Shaping a nanobody against a FeoA family protein

A surface that mixes greasy side chains with charged groups and strand backbone poses a chemical problem: a binder must cover the nonpolar parts while replacing the water it strips from the polar ones. The target here, a FeoA family protein from Halanaerobium, offers such a site. Nothing here is measured; the structures and outcomes all come from computational prediction.

Target sequence: MQLQKKLSLKNIPENSEAEILYVPEHSLLAPLGLRKGKKIKILSSQAWNGPLVVEIEGRQIALAKDIAKDILVRHEVLTHAAI

Starting nanobody: EVQLVESGGGLVQPGGSLRLSCAASGRTSSIYAMAWFRQAPGQEREFVAGILLSIGFPLYADSVRGRFTNSRDNSKNTLYLQMNSLRAEDTAVYYCAAKRPTPGGAVDLTGSYDYWGQGTLVTVSS

The two are predicted to dock like this:
Amino acid sequence: MQLQKKLSLKNIPENSEAEILYVPEHSLLAPLGLRKGKKIKILSSQAWNGPLVVEIEGRQIALAKDIAKDILVRHEVLTHAAI
Amino acid sequence: EVQLVESGGGLVQPGGSLRLSCAASGRTSSIYAMAWFRQAPGQEREFVAGILLSIGFPLYADSVRGRFTNSRDNSKNTLYLQMNSLRAEDTAVYYCAAKRPTPGGAVDLTGSYDYWGQGTLVTVSS
């Protein structure tokens, strides 16, 4: 059994995948593939306040972290199932 | 305005190497990313390699990953593409491109670019 967590995109580890749950309606992000239900992979994440690099549907997108913080995603976290 | 000038193209045998250069001039402080694209006869222009300048993060198309290396010389405002293990299908005109930031804090690094060079021809043939 896997536990799925709702997280800010800014906090997803590098080389991880997630599913987009929410993107702010007033953003110009949808044409880039940043839409609910899409899978997103984190290619690079900087410890300082530099941009994330992500991959969505074959596009590689640089995202400012203050934009990424408002995008919610589902990220699977494995848990041990009790019998 | 940004001006980009490519050089280093030429004729090379399969398995050979070439190094392309792209010299940028003008208002280069407004450039967010640089990239190489290529276009073979009868084909659409395709992304080859790029670099996000703020963090130095290189990007590569799958067809060239492991064979091509993007690098930059900050002192000369120059982007390089080291092409190794060249194949006939790498034959194309190679273009340097540069991109300004887009509004909204998101930039498609593999999409359209704002400034383009004239191109340099790479021919890989026996």

Numbering is sequential along each chain, not by an antibody scheme. The nanobody's CDR2 loop lies against the target's strands and the loop bearing W48, while CDR3 pairs with the backbone from target Q60 to A64. Each step changes the binder and is compared with the parent, the best design so far.

Step 1. The change is L to F at position 52, where the CDR2 leucine rests against target A62. The predicted verdict on binding: greatly worsened. The model finds no reliable placement for the variant, perhaps because a rigid ring does not fit this space.

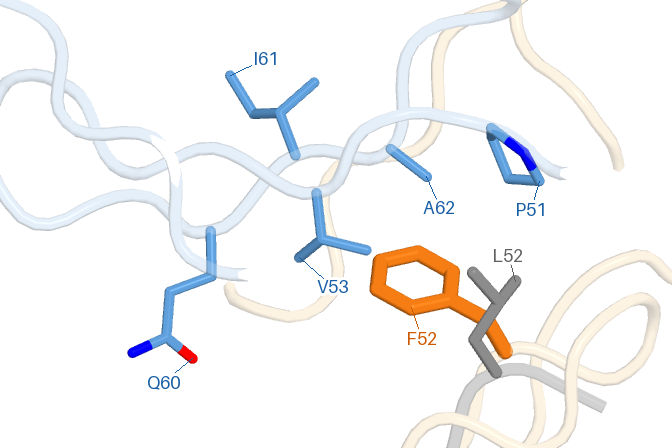
L to F at position 52 is shown with the old side chain gray, the new one orange, and target residues, including P51, V53 and A62, blue. Dashes in these pictures mark polar contacts in a single prediction; the description keeps to bonds found in a majority of the models.

Step 2. The change is Y to G at position 32, in CDR1, where the tyrosine also touches target A62. For this variant, predicted affinity declines sharply. No dependable complex emerges; removing the entire side chain may leave a cavity and loosen the loop.

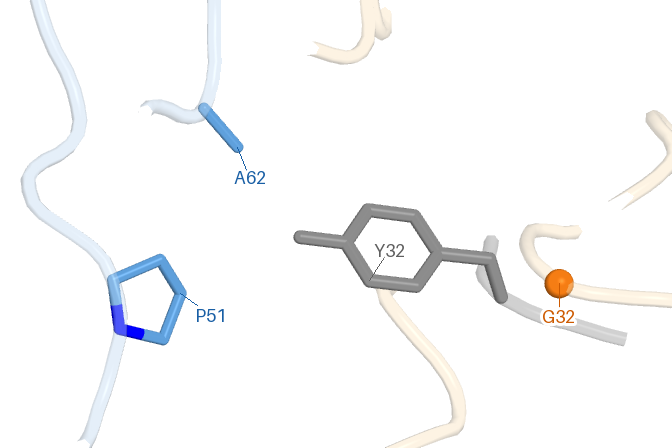
Y to G at position 32 is shown near target P51 and A62.

Step 3. The changes are I to L at position 55, F to I at 57, L to Q at 109 and T to K at 110. Binder I55 touches target Q46 and W48, and F57 covers target L43, S44 and V53. Binder L109 touches target A62, and both L109 and T110 hydrogen-bond to the backbone of target Q60. Under these changes, the modelled interaction is strongly disfavoured. The docking becomes uncertain, and with both loops altered, no single change can be blamed.

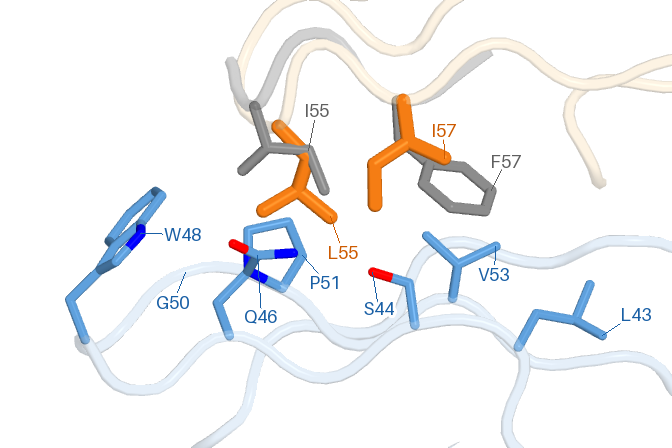
I to L at position 55 and F to I at 57 are overlaid on the parent's pose near target L43, W48 and V53.

Step 4. The changes are Y to I at position 32, S to V at 54, F to K at 57 and L to M at 109. Binder S54 only grazes target W48 and P51; the others make the contacts described above. Once these are made, the predicted interaction is preserved at about the parent's level. Binder V54 settles against W48 and P51, and M109 keeps the backbone bond to target Q60, but I32 has no lasting contact and K57 merely brushes target S44. Gains and losses may cancel, and the parent is kept.

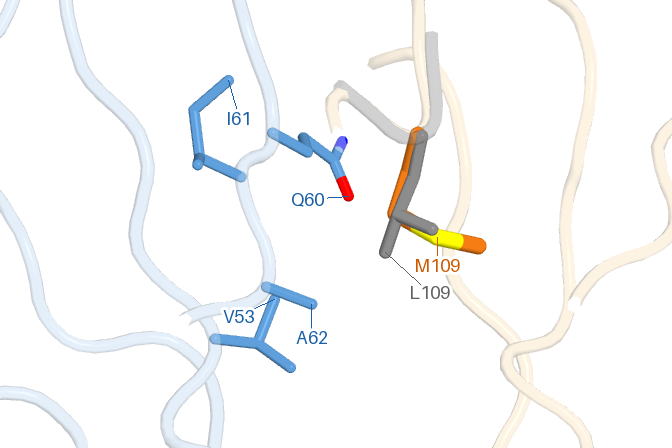
L to M at position 109 is shown beside target V53, Q60 and A62.

Step 5. The changes are L to H at position 52, I to F at 55, G to S at 105 and D to S at 108. Binder L52 and I55 touch target A62 and W48 respectively, G105 bonds to the backbone of target A64, and D108 forms a salt bridge with target R59. Computed against the parent, the outcome is strongly negative for binding. No clear arrangement remains; the missing charge and the new rings are possible causes.

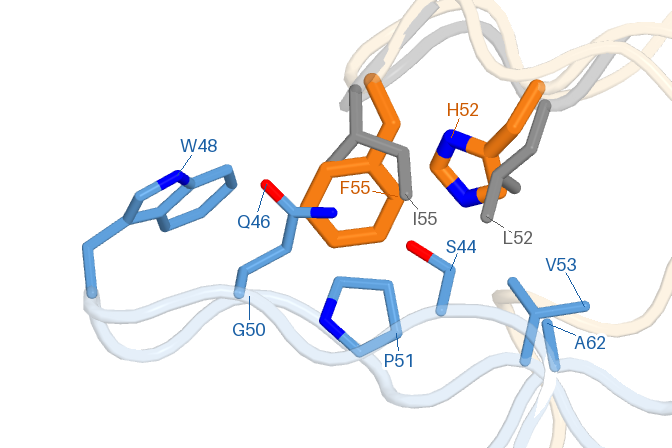
I to F at position 55 and L to H at 52 are overlaid on the parent's pose near target W48, P51 and A62.

Step 6. The change is S to L at position 54, at the fringe of target W48 and P51. The variant is predicted to be about as good a binder as the parent, which is kept. Leucine makes fuller contact with both rings, while binder D108 loses its packing against target R59. Extra nonpolar contact here seems to add little.

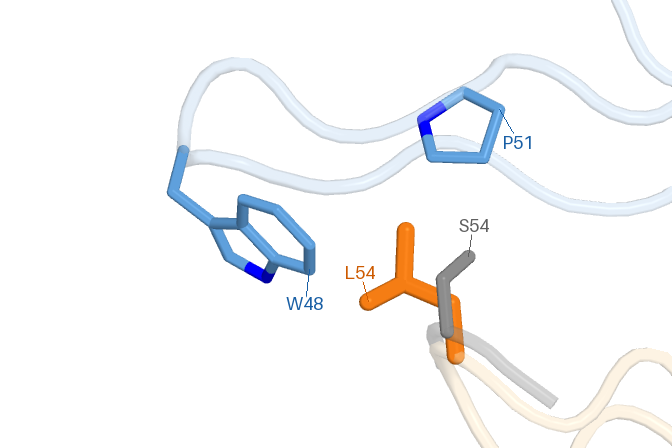
S to L at position 54 is shown beside target W48 and P51.

Step 7. The change is L to W at position 109, where leucine touches target A62 and bonds to the backbone of Q60. The modelled verdict on binding: much worsened. The variant cannot be docked with confidence. The indole is probably too large for a spot that accepts leucine or methionine.

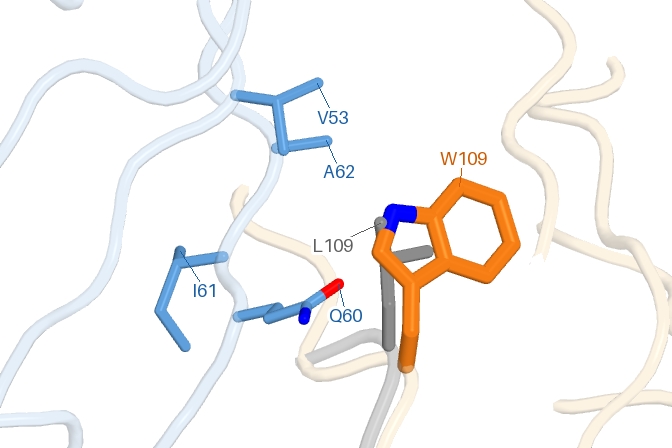
L to W at position 109 is shown near target V53, Q60 and A62.

Step 8. The changes are Y to L at position 32, I to S at 55, F to H at 57 and D to G at 108. The old residues meet target A62, W48, V53 and R59 respectively. For this variant, expected affinity falls steeply. Its placement is unresolved, plausibly because it gives up nonpolar cover and the salt bridge together.

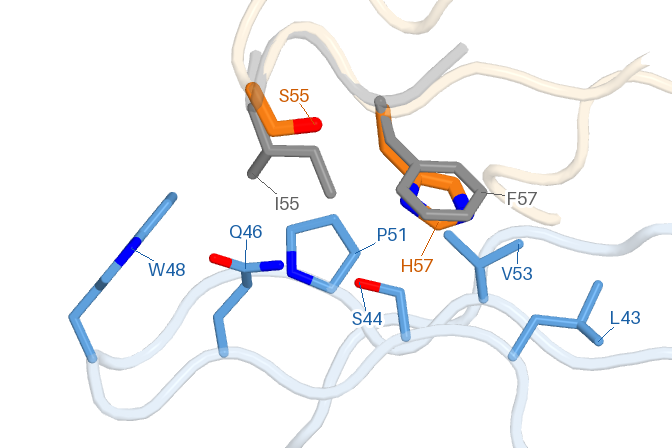
I to S at position 55 and F to H at 57 are overlaid on the parent's pose near target L43, W48 and V53.

Step 9. The changes are S to D at position 54, I to M at 55, G to S at 105 and L to W at 109. The first two positions adjoin target W48, and the others pair with target backbone. Under these changes, the predicted interaction is heavily disfavoured. No trustworthy complex forms. Binder W109 has this effect alone in step 7, so little is learned about the rest.

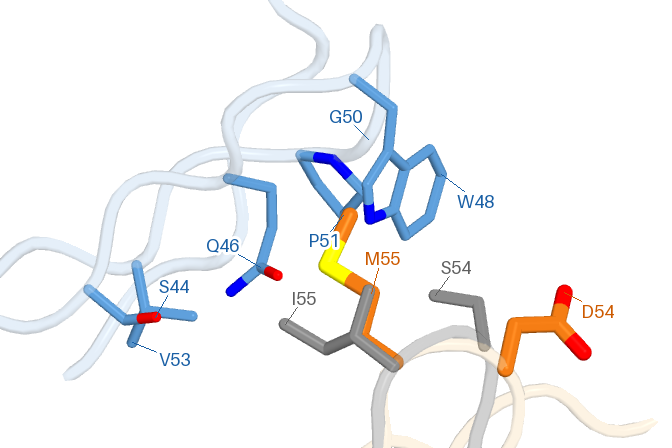
I to M at position 55 and S to D at 54 are overlaid on the parent's pose near target Q46, W48 and P51.

Step 10. The changes are S to Y at position 54, F to Y at 57, G to V at 104 and A to Y at 106. Binder S54 and F57 face target W48 and V53 respectively. In CDR3, G104 skims target I67, and A106 lightly meets a nonpolar patch including target L29, L32 and L63. Once these are made, the modelled interaction is severely undermined. The model cannot settle on a complex, and crowding is a reasonable guess, since every side chain grows.

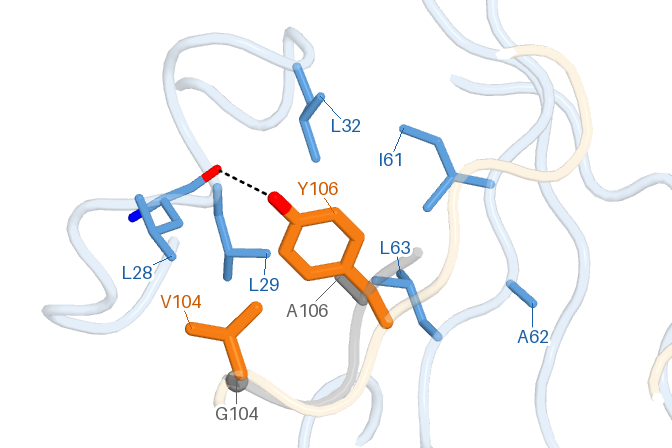
A to Y at position 106 and G to V at 104 are shown near target L29, L32 and L63.

Step 11. The changes are F to W at position 57, G to D at 104, D to R at 108 and T to L at 110. The old residues adjoin target V53, I67, R59 and Q60 respectively. Computed against the parent, the outcome is very negative for binding. The binder has no well-defined position. Its R108 may repel target R59, though the other changes could contribute.

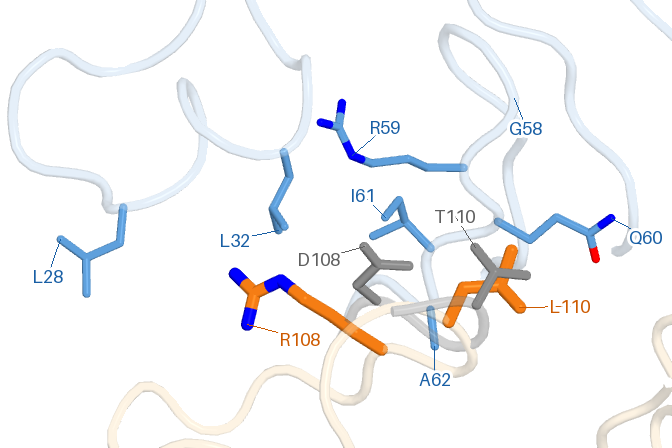
D to R at position 108 and T to L at 110 are overlaid on the parent's pose near target R59 and Q60.

Step 12. The change is G to A at position 104, which has only a glancing contact with target I67. The variant is predicted to be a better binder and becomes the parent. Alanine still only skims I67, while a backbone hydrogen bond from binder Y60 to target Q60 appears and the bond from binder T110 disappears. These contacts do not clearly explain the gain; alanine may stiffen CDR3.

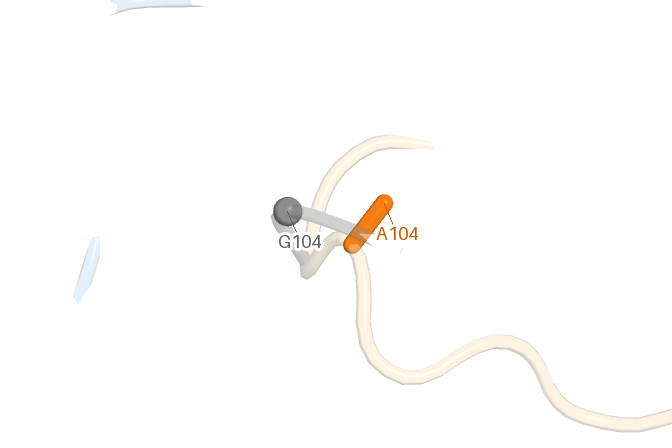
G to A at position 104 is shown, with no target residue close enough to be drawn.

Step 13. The changes are F to Y at position 57, P to R at 58, T to S at 102 and A to V at 106. Binder F57 covers target L43, S44 and V53, A106 lightly meets the leucine patch, and P58 and T102 have no lasting target contact. The predicted verdict on binding: greatly improved, and all four changes pass into the new parent. Binder Y57 keeps the ring's contacts and adds a hydrogen bond to target Q60, although binder Y60 loses its own. Binder V106 nestles against target L29, L63 and I67, while R58 and S102 make no steady contact. The new bond and the better-filled patch are plausible causes, but neither is isolated.

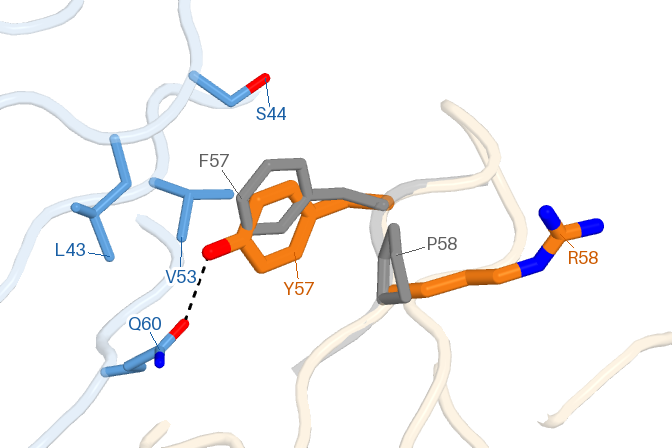
F to Y at position 57 and P to R at 58 are shown with target L43, S44, V53 and Q60.

Step 14. The changes are L to M at position 52, I to G at 55, L to W at 59 and V to L at 107. In this parent, L52 grazes target P51, V53 and A62, and I55 covers target Q46, W48 and P51. Binder L59 touches target Q60, and V107 pairs with the backbone of target A62. For this variant, computed affinity declines. Binder M52 makes fuller contact and W59 and L107 keep their partners, but G55 only brushes Q46 and Y57 loses its hydrogen bond. Uncovering W48 may outweigh the gains.

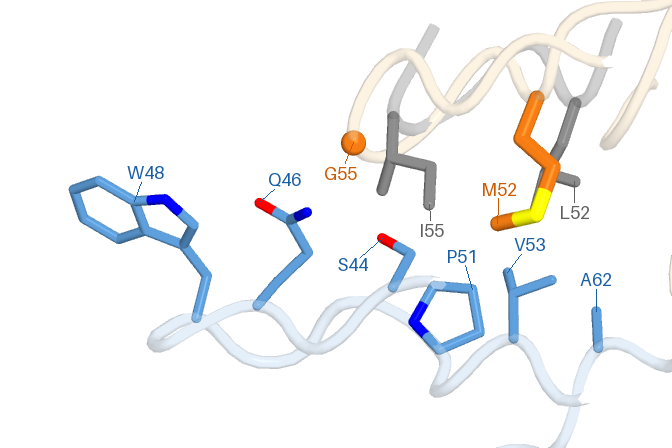
L to M at position 52 and I to G at 55 are shown near target Q46, W48, P51 and V53.

Step 15. The changes are Y to A at position 32, Y to L at 57, L to I at 59 and D to Q at 108. Binder Y32 now grazes target P51 and A62, Y57 and L59 meet target Q60, and D108 pairs with target R59. Under these changes, the expected interaction is strongly disfavoured. No convincing placement survives, possibly because the tyrosine hydroxyl at 57 and the charge at 108 vanish together.

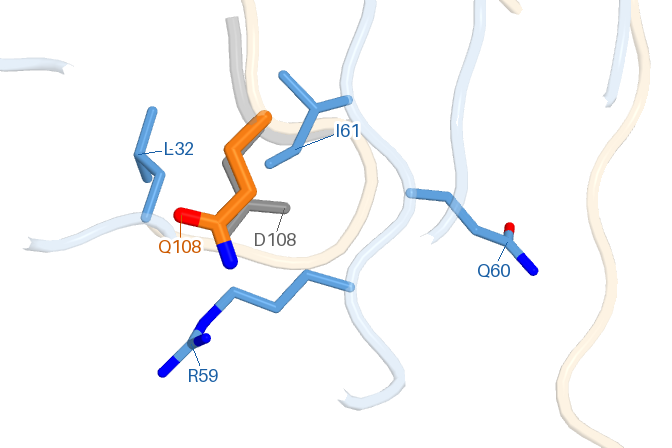
D to Q at position 108 is shown near target L32, R59 and I61.

Step 16. The change is L to E at position 109, beside target Q60 and A62. Once it is made, the predicted interaction is badly undermined. The docking is again unreliable. Glutamate could make the same backbone bond, so the likely cost is burying a charge against the methyl group of A62.

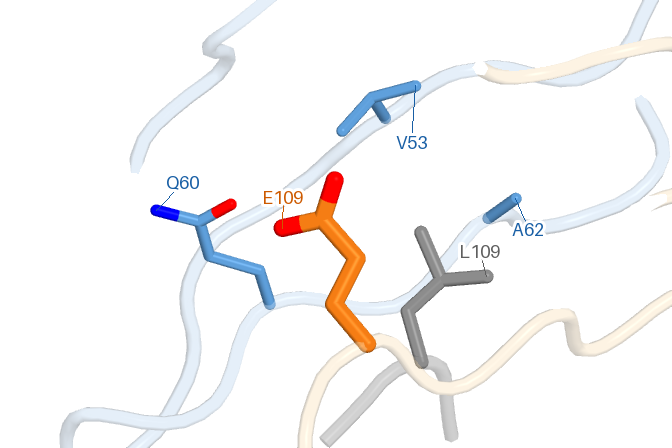
L to E at position 109 is shown near target V53, Q60 and A62.

Step 17. The change is D to F at position 108, where aspartate touches target L32, R59 and I61 and forms the salt bridge. Computed against the parent, the outcome is strongly negative for binding. Binder F108 still leans on R59, but the bridge is gone, as are the bond from binder Y57 to target Q60 and the contact of binder V106 with target I67. Contact alone apparently cannot replace the charge pair.

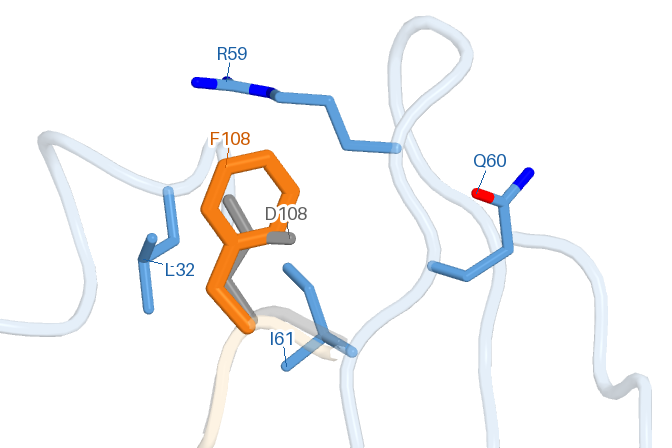
D to F at position 108 is shown near target L32, R59 and I61.

The best design is that of step 13, which carries Y57, R58, S102, A104 and V106. It is predicted to bind far better than the start, with moderate confidence in its interface.

Final nanobody: EVQLVESGGGLVQPGGSLRLSCAASGRTSSIYAMAWFRQAPGQEREFVAGILLSIGYRLYADSVRGRFTNSRDNSKNTLYLQMNSLRAEDTAVYYCAAKRPSPAGVVDLTGSYDYWGQGTLVTVSS

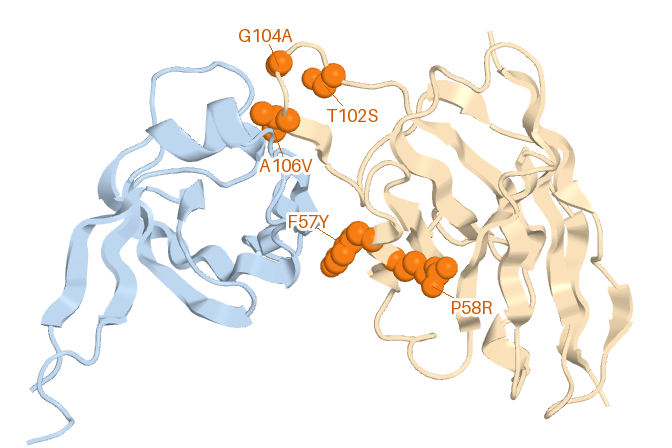
The final complex is shown with the target pale blue, the binder pale orange and the changed side chains as orange spheres.

The predictions favor a binder whose CDR3 pairs through the backbone of positions 105, 107 and 109 with target A64, A62 and Q60. Along that stretch, they favor aspartate at 108 for target R59, a medium nonpolar side chain at 109, and alanine over glycine at 104. The best model also has valine at 106 in the leucine patch, isoleucine at 55 against target W48, and tyrosine at 57 covering target V53 and bonding to Q60, though none of these is tested alone. Extra nonpolar bulk at 54 brings no predicted gain. The changes to avoid are a ring at 52, glycine at 32, tryptophan or glutamate at 109, and loss of the negative charge at 108.